The target is enamine deaminase RidA (YjgF/YER057c/UK114 family) from Dielma fastidiosa.

Target sequence: MIRKIDTKRESSRFVIHQGLAVFTGHISPFADDLRGQSEDILYRYEELMSKFNLKKENIIYYTAYLKDISKADEFNDVWNTWVIRHHEPAGIIVQAVPNQSLPYGDNVQLELSLIVAMEENDVEN

Starting nanobody, numbered sequentially like the target: QVQLVESGGGSVQAGGSLRLSCAASGSISDFFSVAWFRQAPGKGREGVAVIISGRTRYDAVKGRFTISQDNAKNTLYLQMNSLKPEDTAMYYCAAEELIQPSPSAGEFQFTFYWGQGTQVTVSS

Predicted structure:
Amino acid sequence: MIRKIDTKRESSRFVIHQGLAVFTGHISPFADDLRGQSEDILYRYEELMSKFNLKKENIIYYTAYLKDISKADEFNDVWNTWVIRHHEPAGIIVQAVPNQSLPYGDNVQLELSLIVAMEENDVEN
Amino acid sequence: QVQLVESGGGSVQAGGSLRLSCAASGSISDFFSVAWFRQAPGKGREGVAVIISGRTRYDAVKGRFTISQDNAKNTLYLQMNSLKPEDTAMYYCAAEELIQPSPSAGEFQFTFYWGQGTQVTVSS
Repeated sequence: MIRKIDTKRESSRFVIHQGLAVFTGHISPFADDLRGQSEDILYRYEELMSKFNLKKENIIYYTAYLKDISKADEFNDVWNTWVIRHHEPAGIIVQAVPNQSLPYGDNVQLELSLIVAMEENDVEN
Repeated sequence: QVQLVESGGGSVQAGGSLRLSCAASGSISDFFSVAWFRQAPGKGREGVAVIISGRTRYDAVKGRFTISQDNAKNTLYLQMNSLKPEDTAMYYCAAEELIQPSPSAGEFQFTFYWGQGTQVTVSS
């Protein structure tokens, strides 16, 4: 059975199915540079994962959509500091205009999507 | 339904200070996040500061603005110091609530509430 969280007409914020939580992309409207936006998005993910009893070390995949791919090292500096060592997920960084930048103007520089595995005792509920 | 009402806006000289307030009709401690946004004419709405899960996350203007909340008064604050002309904007209070509209279906929703805004004008 697919559980859907925060379903809108065209998509859900995330869905849970067969032990996986699959998140739509998240952006930050609060920071004016890529480093700050990266930190804010990751913090929001931590709080959201905690709310739904998802563990940071169980992240298995990420997709980072960068407005400017030449700044990938800046994102990686934040990501590599944040990710749990020896639990590094698979993932990809691509250049793209973030889907969720409106109505926040052109300042959105990163959209980040995650897939998180659930622990066995949380799947049955 | 939750209502958010901003106050404390006005005109001030550059270098001055203002304190914005946002009164909530419900319990502010129950929100997933509470935030201040601003929008200058001809620009997109941008985040200024946010509290997520009761913990202050960010102050987007490099330490000049401070977000805080008083749960007993159901009020969110924005202390604005060292104001600059580029801070001129309509300031909005926002809140994000996680609700379970159908407990038997196991569904959750994030509902956003926005205030009507309060104008801040900073003259040089």

Every structure and every effect on binding here is a computer prediction, not a measurement.

## Design 1

We begin with E96R and F110S in the nanobody's CDR3, and get a large predicted loss. No reliable pose emerges, so we can only reason from the starting design, our template. There, Glu96 forms salt bridges with the target's Arg13 and Arg44, and Phe110 packs against its Asp6, Arg13 and Leu48. Arginine would probably be repelled, and serine offers little to pack with.

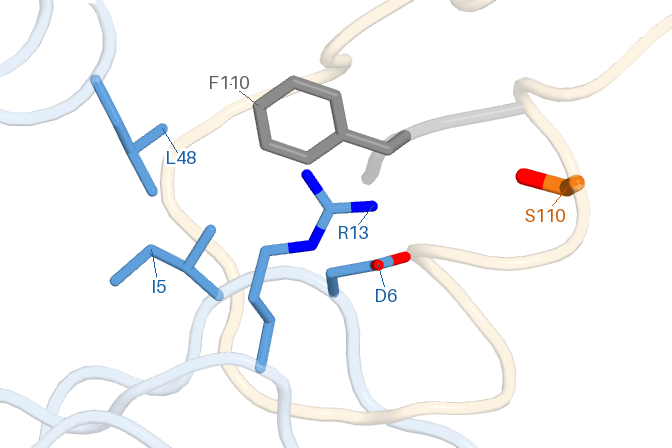
F110S near target Asp6, Arg13 and Leu48, with the variant overlaid on the earlier pose, the old side chain gray, the new orange and the target blue. The close-ups each come from a single predicted structure, whose polar contacts are dashed; the discussion ignores those that don't recur across predictions.

## Design 2

A35R with F108L is inferior by the score. In CDR3, Leu108 keeps the phenylalanine's contacts with the target's Ile5, Asp6 and Phe52. In CDR1, Arg35 still touches target Phe30, as alanine does, but brings a positive charge close to target Arg44. That repulsion is a plausible cause.

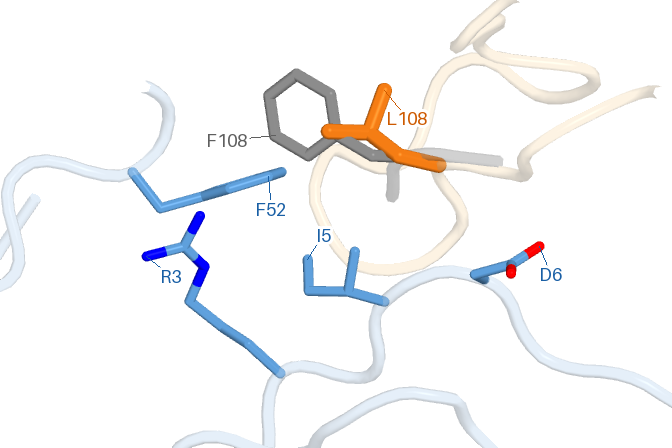
F108L beside target Ile5, Asp6 and Phe52.

## Design 3

Now take S33D, V50I, I52T and E96K: a large predicted loss, with no dependable pose. In the template, CDR2's Val50 rests on the target's Phe30, and Ile52 on its Tyr43 and Glu47. Those contacts may suffer, but notice that position 96 has again turned positive where it faced two target arginines.

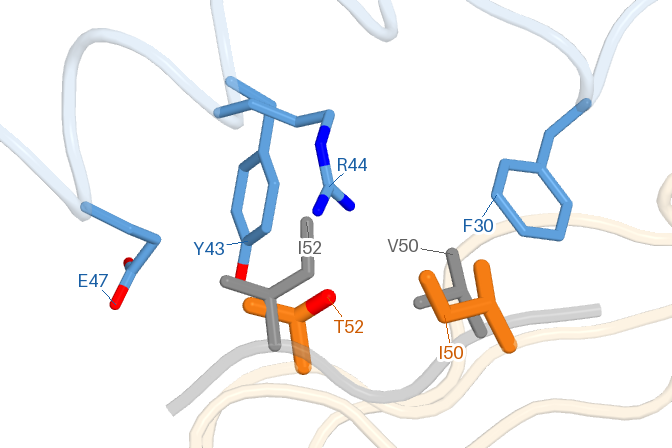
I52T and V50I among target Phe30, Tyr43, Arg44 and Glu47.

## Design 4

F32L, R57H, F108L and F110L together bring a predicted loss. Leu32 and Leu110 largely preserve the old packing, but Leu108 lets go of the target's Ile5 and Asp6. In CDR2, His57 makes a hydrogen bond to target Asp40 where arginine makes a salt bridge. Several small sacrifices may be adding up.

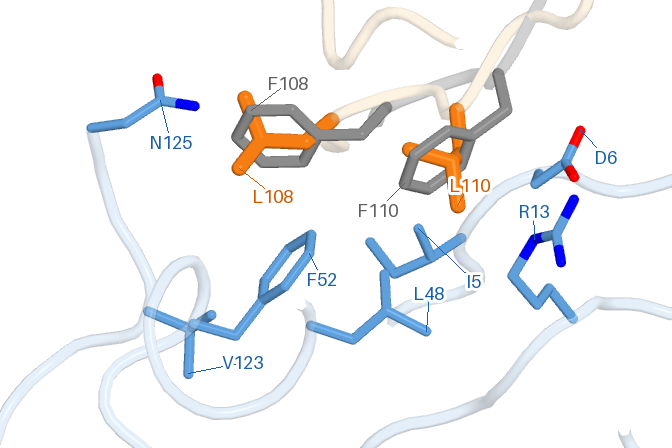
F110L and F108L near target Asp6, Arg13, Leu48 and Phe52.

## Design 5

With Y58N, F108L, Q109R and F110R, the score is essentially unchanged. Asn58 gives up the tyrosine's packing on the target's Phe30 and Ala31, and Arg110 lies near its similarly charged Arg44. However, the pose moves, and Leu108 now pairs backbone to backbone with target Phe14, perhaps compensating. We keep the template.

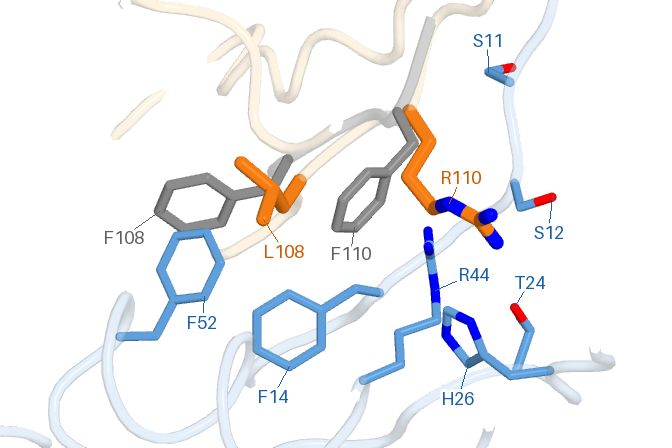
F110R and F108L near target Ser12, Phe14, His26 and Arg44, with the old binder overlaid on the new pose.

## Design 6

T56R and L98I give a predicted gain. Position 56, in CDR2, has no stable contact before or after, and CDR3's Ile98 meets the target's Lys51 and Phe52 just as leucine does. The contacts don't explain this result. Both edits enter the template.

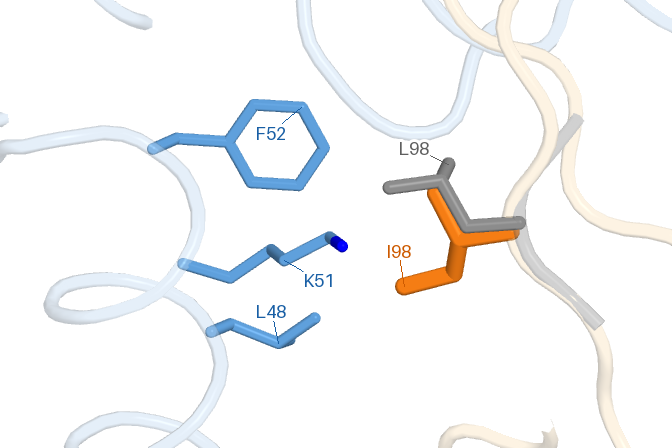
L98I beside target Leu48, Lys51 and Phe52.

## Design 7

The pair F32V and F110Y is far inferior by the score. Phe32 lies against the target's Glu47 and Leu48; valine, apparently too short, reaches neither. Tyr110 keeps contact with target Asp6 and Arg13 but leaves Leu48 and Phe52. Both edits thus withdraw from the same hydrophobic patch, a likely cost.

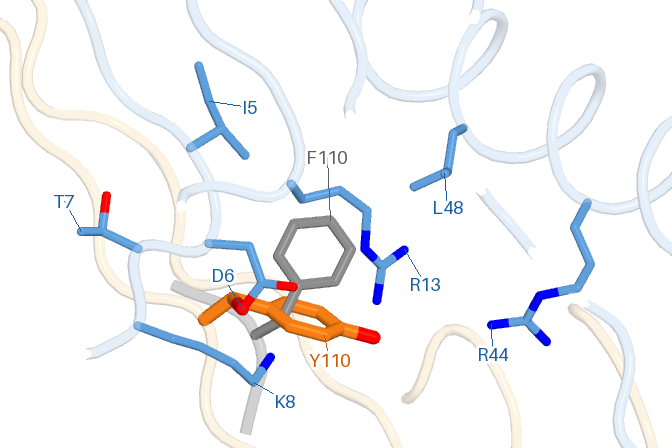
F110Y near target Asp6, Lys8, Arg13 and Leu48.

## Design 8

For I52L and I99R, we see a predicted gain. Leu52 covers the same target residues as isoleucine, Tyr43, Arg44 and Glu47, while position 99 still has no lasting contact. Elsewhere, the nanobody's Glu107 gains a salt bridge to target Arg3 and its Arg56 settles on target Tyr43, although its Arg57 loses contacts. The benefit may be indirect. This becomes the template.

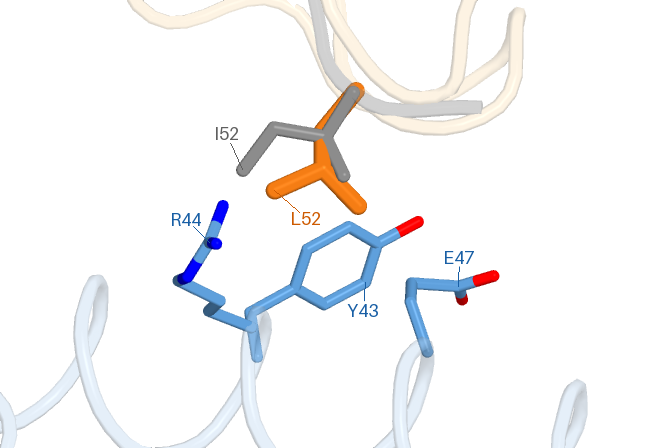
I52L against target Tyr43, Arg44 and Glu47.

## Design 9

A large predicted loss follows A35K, S53I, R55K and F108M. Met108 retains the old contacts, but Lys35 puts positive charge beside the target's Arg44, as arginine did earlier. CDR2 also loses two links to target Glu47: Ser53's hydrogen bond and Arg55's salt bridge. The polar changes look the likelier explanation.

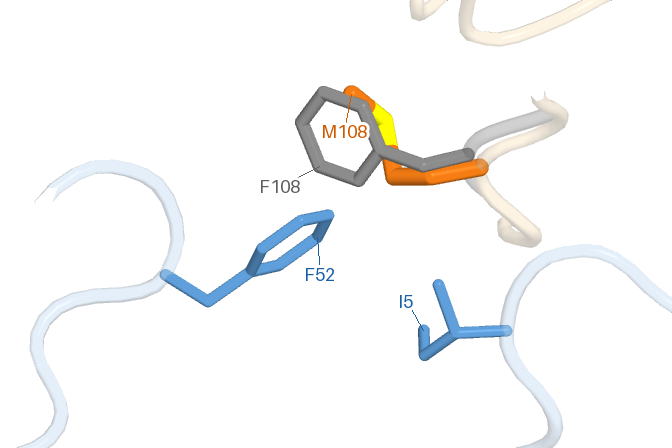
F108M beside target Ile5 and Phe52.

## Design 10

L52V, R56K, Y58D and F108L make a design that is inferior by the score. Val52 no longer reaches the target's Arg44, Lys56 leaves its Tyr43, and Asp58 leaves its Phe30 and Ala31. The pose shifts and Leu108 pairs with target Phe14, but this seemingly cannot offset the thinner CDR2 packing.

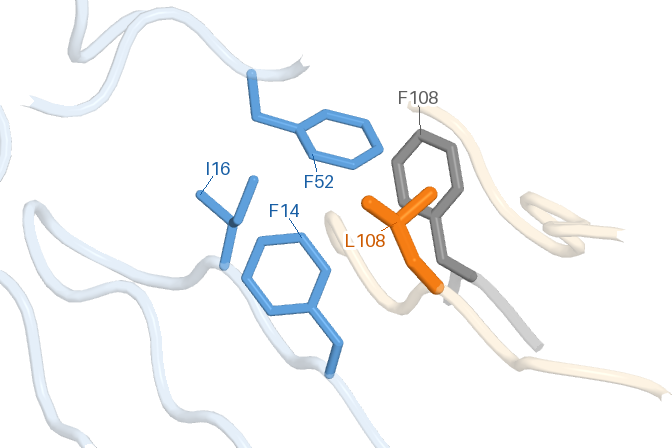
F108L near target Phe14, Ile16 and Phe52, with the old binder overlaid on the new pose.

## Design 11

Next come F32Y, L52T, E96D and F108I, for a large predicted loss. In an altered pose, Tyr32 and Thr52 gain hydrogen bonds but each packs against less of the target. Ile108 leaves target Phe52. Asp96 keeps the negative charge, yet bridges to the target's Arg13 instead of Arg44 and sits near its acidic Asp6. Side-chain length may matter here as well as charge.

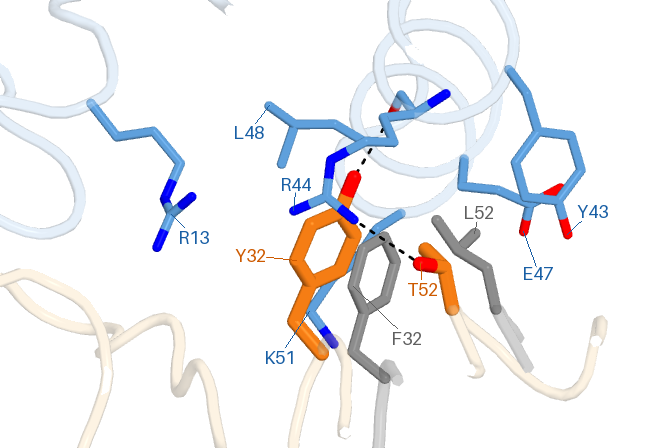
F32Y and L52T near target Tyr43, Arg44, Glu47 and Leu48.

## Design 12

D30S, R56V, Y58R and F108Y leave the score about level. Arg58 stays on the target's Phe30 and adds salt bridges to its Glu39 and Asp40, while Val56 loses target Tyr43. Tyr108 behaves like phenylalanine, and position 30 remains out of contact. The changes may simply cancel, and the template stands.

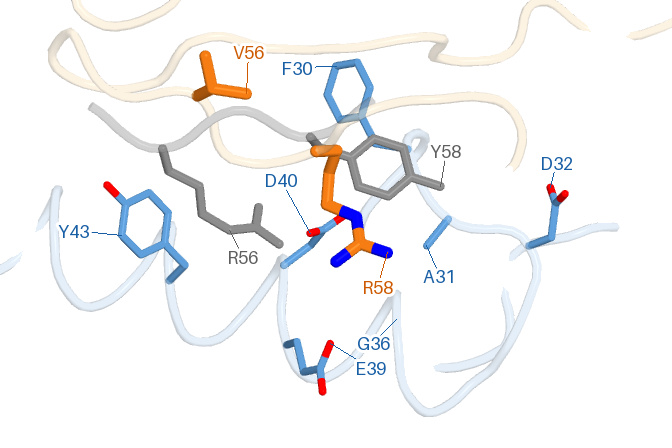
Y58R and R56V near target Phe30, Glu39, Asp40 and Tyr43.

## Design 13

Combining I98V with F110Y yields a predicted loss. Val98 still touches the target's Lys51 and Phe52. Tyr110, though, loses the backbone hydrogen bonds to target Asp6 and Lys8, and the nanobody's Glu107 parts from target Arg3. A looser CDR3 could account for the result.

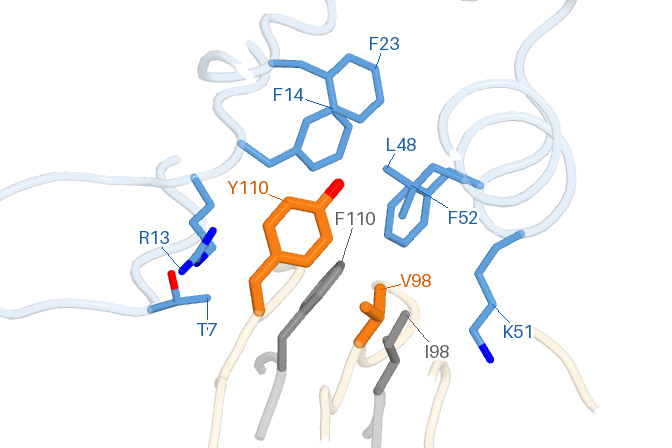
F110Y and I98V near target Arg13, Leu48, Lys51 and Phe52.

## Design 14

V50A, R55K, E107Q and F110Y produce no real predicted change. The salt bridges to the target's Glu47 and Arg3 disappear, but the pose rearranges. Tyr110 hydrogen-bonds to target His26, and the backbones of nanobody Gly106 and Phe108 pair with target Ile16 and Phe14. So the fit of tyrosine at 110 seems to depend on the pose. None of these edits is kept.

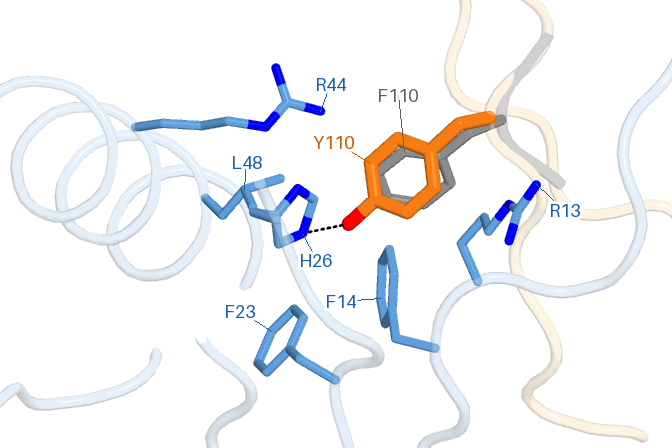
F110Y near target Arg13, Phe14, His26 and Leu48, with the old binder overlaid on the new pose.

## Design 15

By the score, Y58R with Q109E is inferior. Arg58 forms a salt bridge with the target's Glu39 but lacks the tyrosine's hydrogen bond to the backbone of target Phe30. Position 109 only grazes target Asp6 either way. As the pose moves, nanobody Glu107 loses its bridge to target Arg3, which may outweigh the new one.

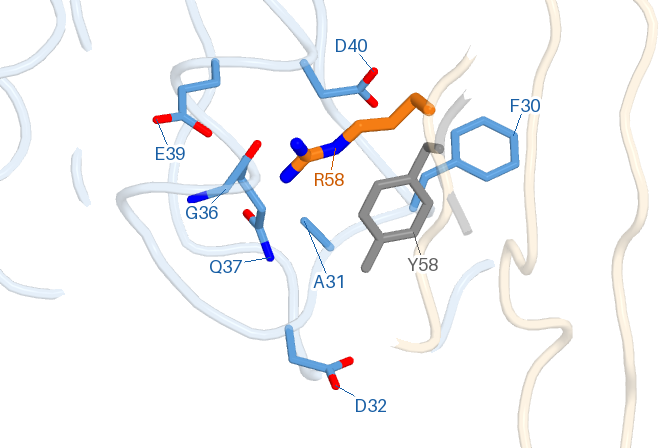
Y58R near target Phe30, Glu39 and Asp40.

## Design 16

S53E and E107N cause a large predicted loss. Where Ser53 hydrogen-bonds to the target's Glu47, we now have two negative charges side by side. Asn107, shorter than glutamate and neutral, loses the salt bridge to target Arg3 and hardly contacts that end of the chain. Both changes plausibly hurt.

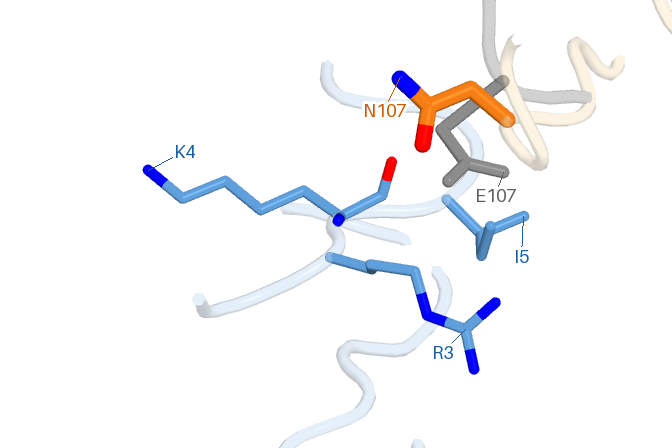
N-terminal target residues Arg3, Lys4 and Ile5 beside E107N.

## Design 17

With S53G, R57Y, Y58R and S104G, the design is superior by the score. Gly53 gives up the hydrogen bond to target Glu47, Tyr57 only brushes the target, and Gly104 makes no stable contact. Arg58 preserves the packing on the target's Phe30 and Ala31, hydrogen-bonds to its Pro29 backbone and forms a salt bridge with its Asp32.

The pose shifts too. Nanobody Glu107 leaves target Arg3, while Gly54, Gly106 and Phe108 gain backbone hydrogen bonds to target Tyr43, Ile16 and Phe14, respectively. The new glycines may let the loops settle this way, though no edit is tested alone. All four are kept.

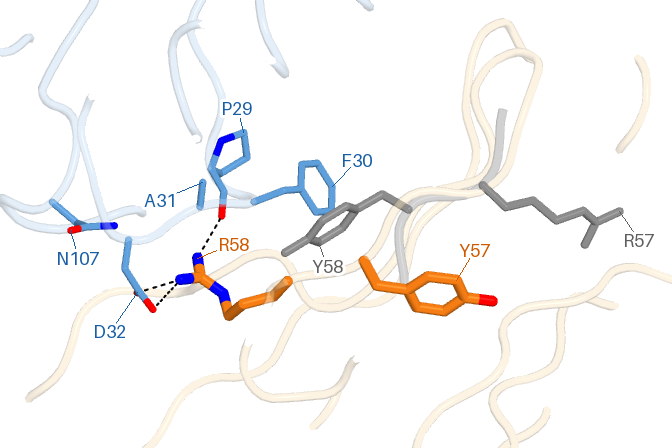
Y58R and R57Y near target Pro29, Phe30, Ala31 and Asp32, with the old binder overlaid on the new pose.

## What the target wants

Design 17 is the best overall, a large predicted gain over the start, with a confidently modelled interface. It carries I52L, S53G, T56R, R57Y, Y58R, L98I, I99R and S104G.

Final sequence: QVQLVESGGGSVQAGGSLRLSCAASGSISDFFSVAWFRQAPGKGREGVAVILGGRRYRDAVKGRFTISQDNAKNTLYLQMNSLKPEDTAMYYCAAEEIRQPSPGAGEFQFTFYWGQGTQVTVSS

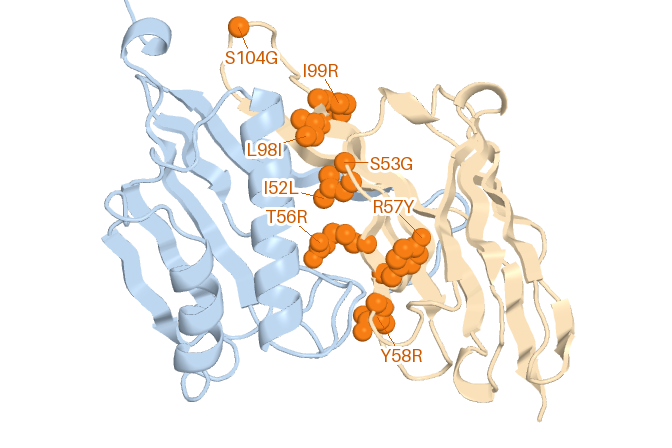
The final complex, with the target pale blue, the binder pale orange and side chains that differ from the start as orange spheres.

The predictions favor hydrophobic cover for the target's helix from Tyr43 to Phe52, supplied by the nanobody's Phe32, Leu52 and Ile98. Its Phe108 and Phe110 add packing around target Phe14, while CDR3 pairs backbone to backbone with that strand. The pairing also appears in designs that don't improve, so it seems insufficient alone. Target Phe30 sits against the nanobody's Ala35, Phe37, Val50 and Arg58.

They also favor complementary charges: nanobody Glu96 for target Arg44, and arginines at 56, 58 and 99 for target Asp40, Asp32 and Glu10. Arg58 appears to depend on context, since it features in a gain, a tie and a loss.

Because edits always come in groups, the cautions are inferences. The predictions argue against positive charge at nanobody positions 35 and 96, near target Arg44, against negative charge at 53, near target Glu47, and against smaller side chains at 32 and 52.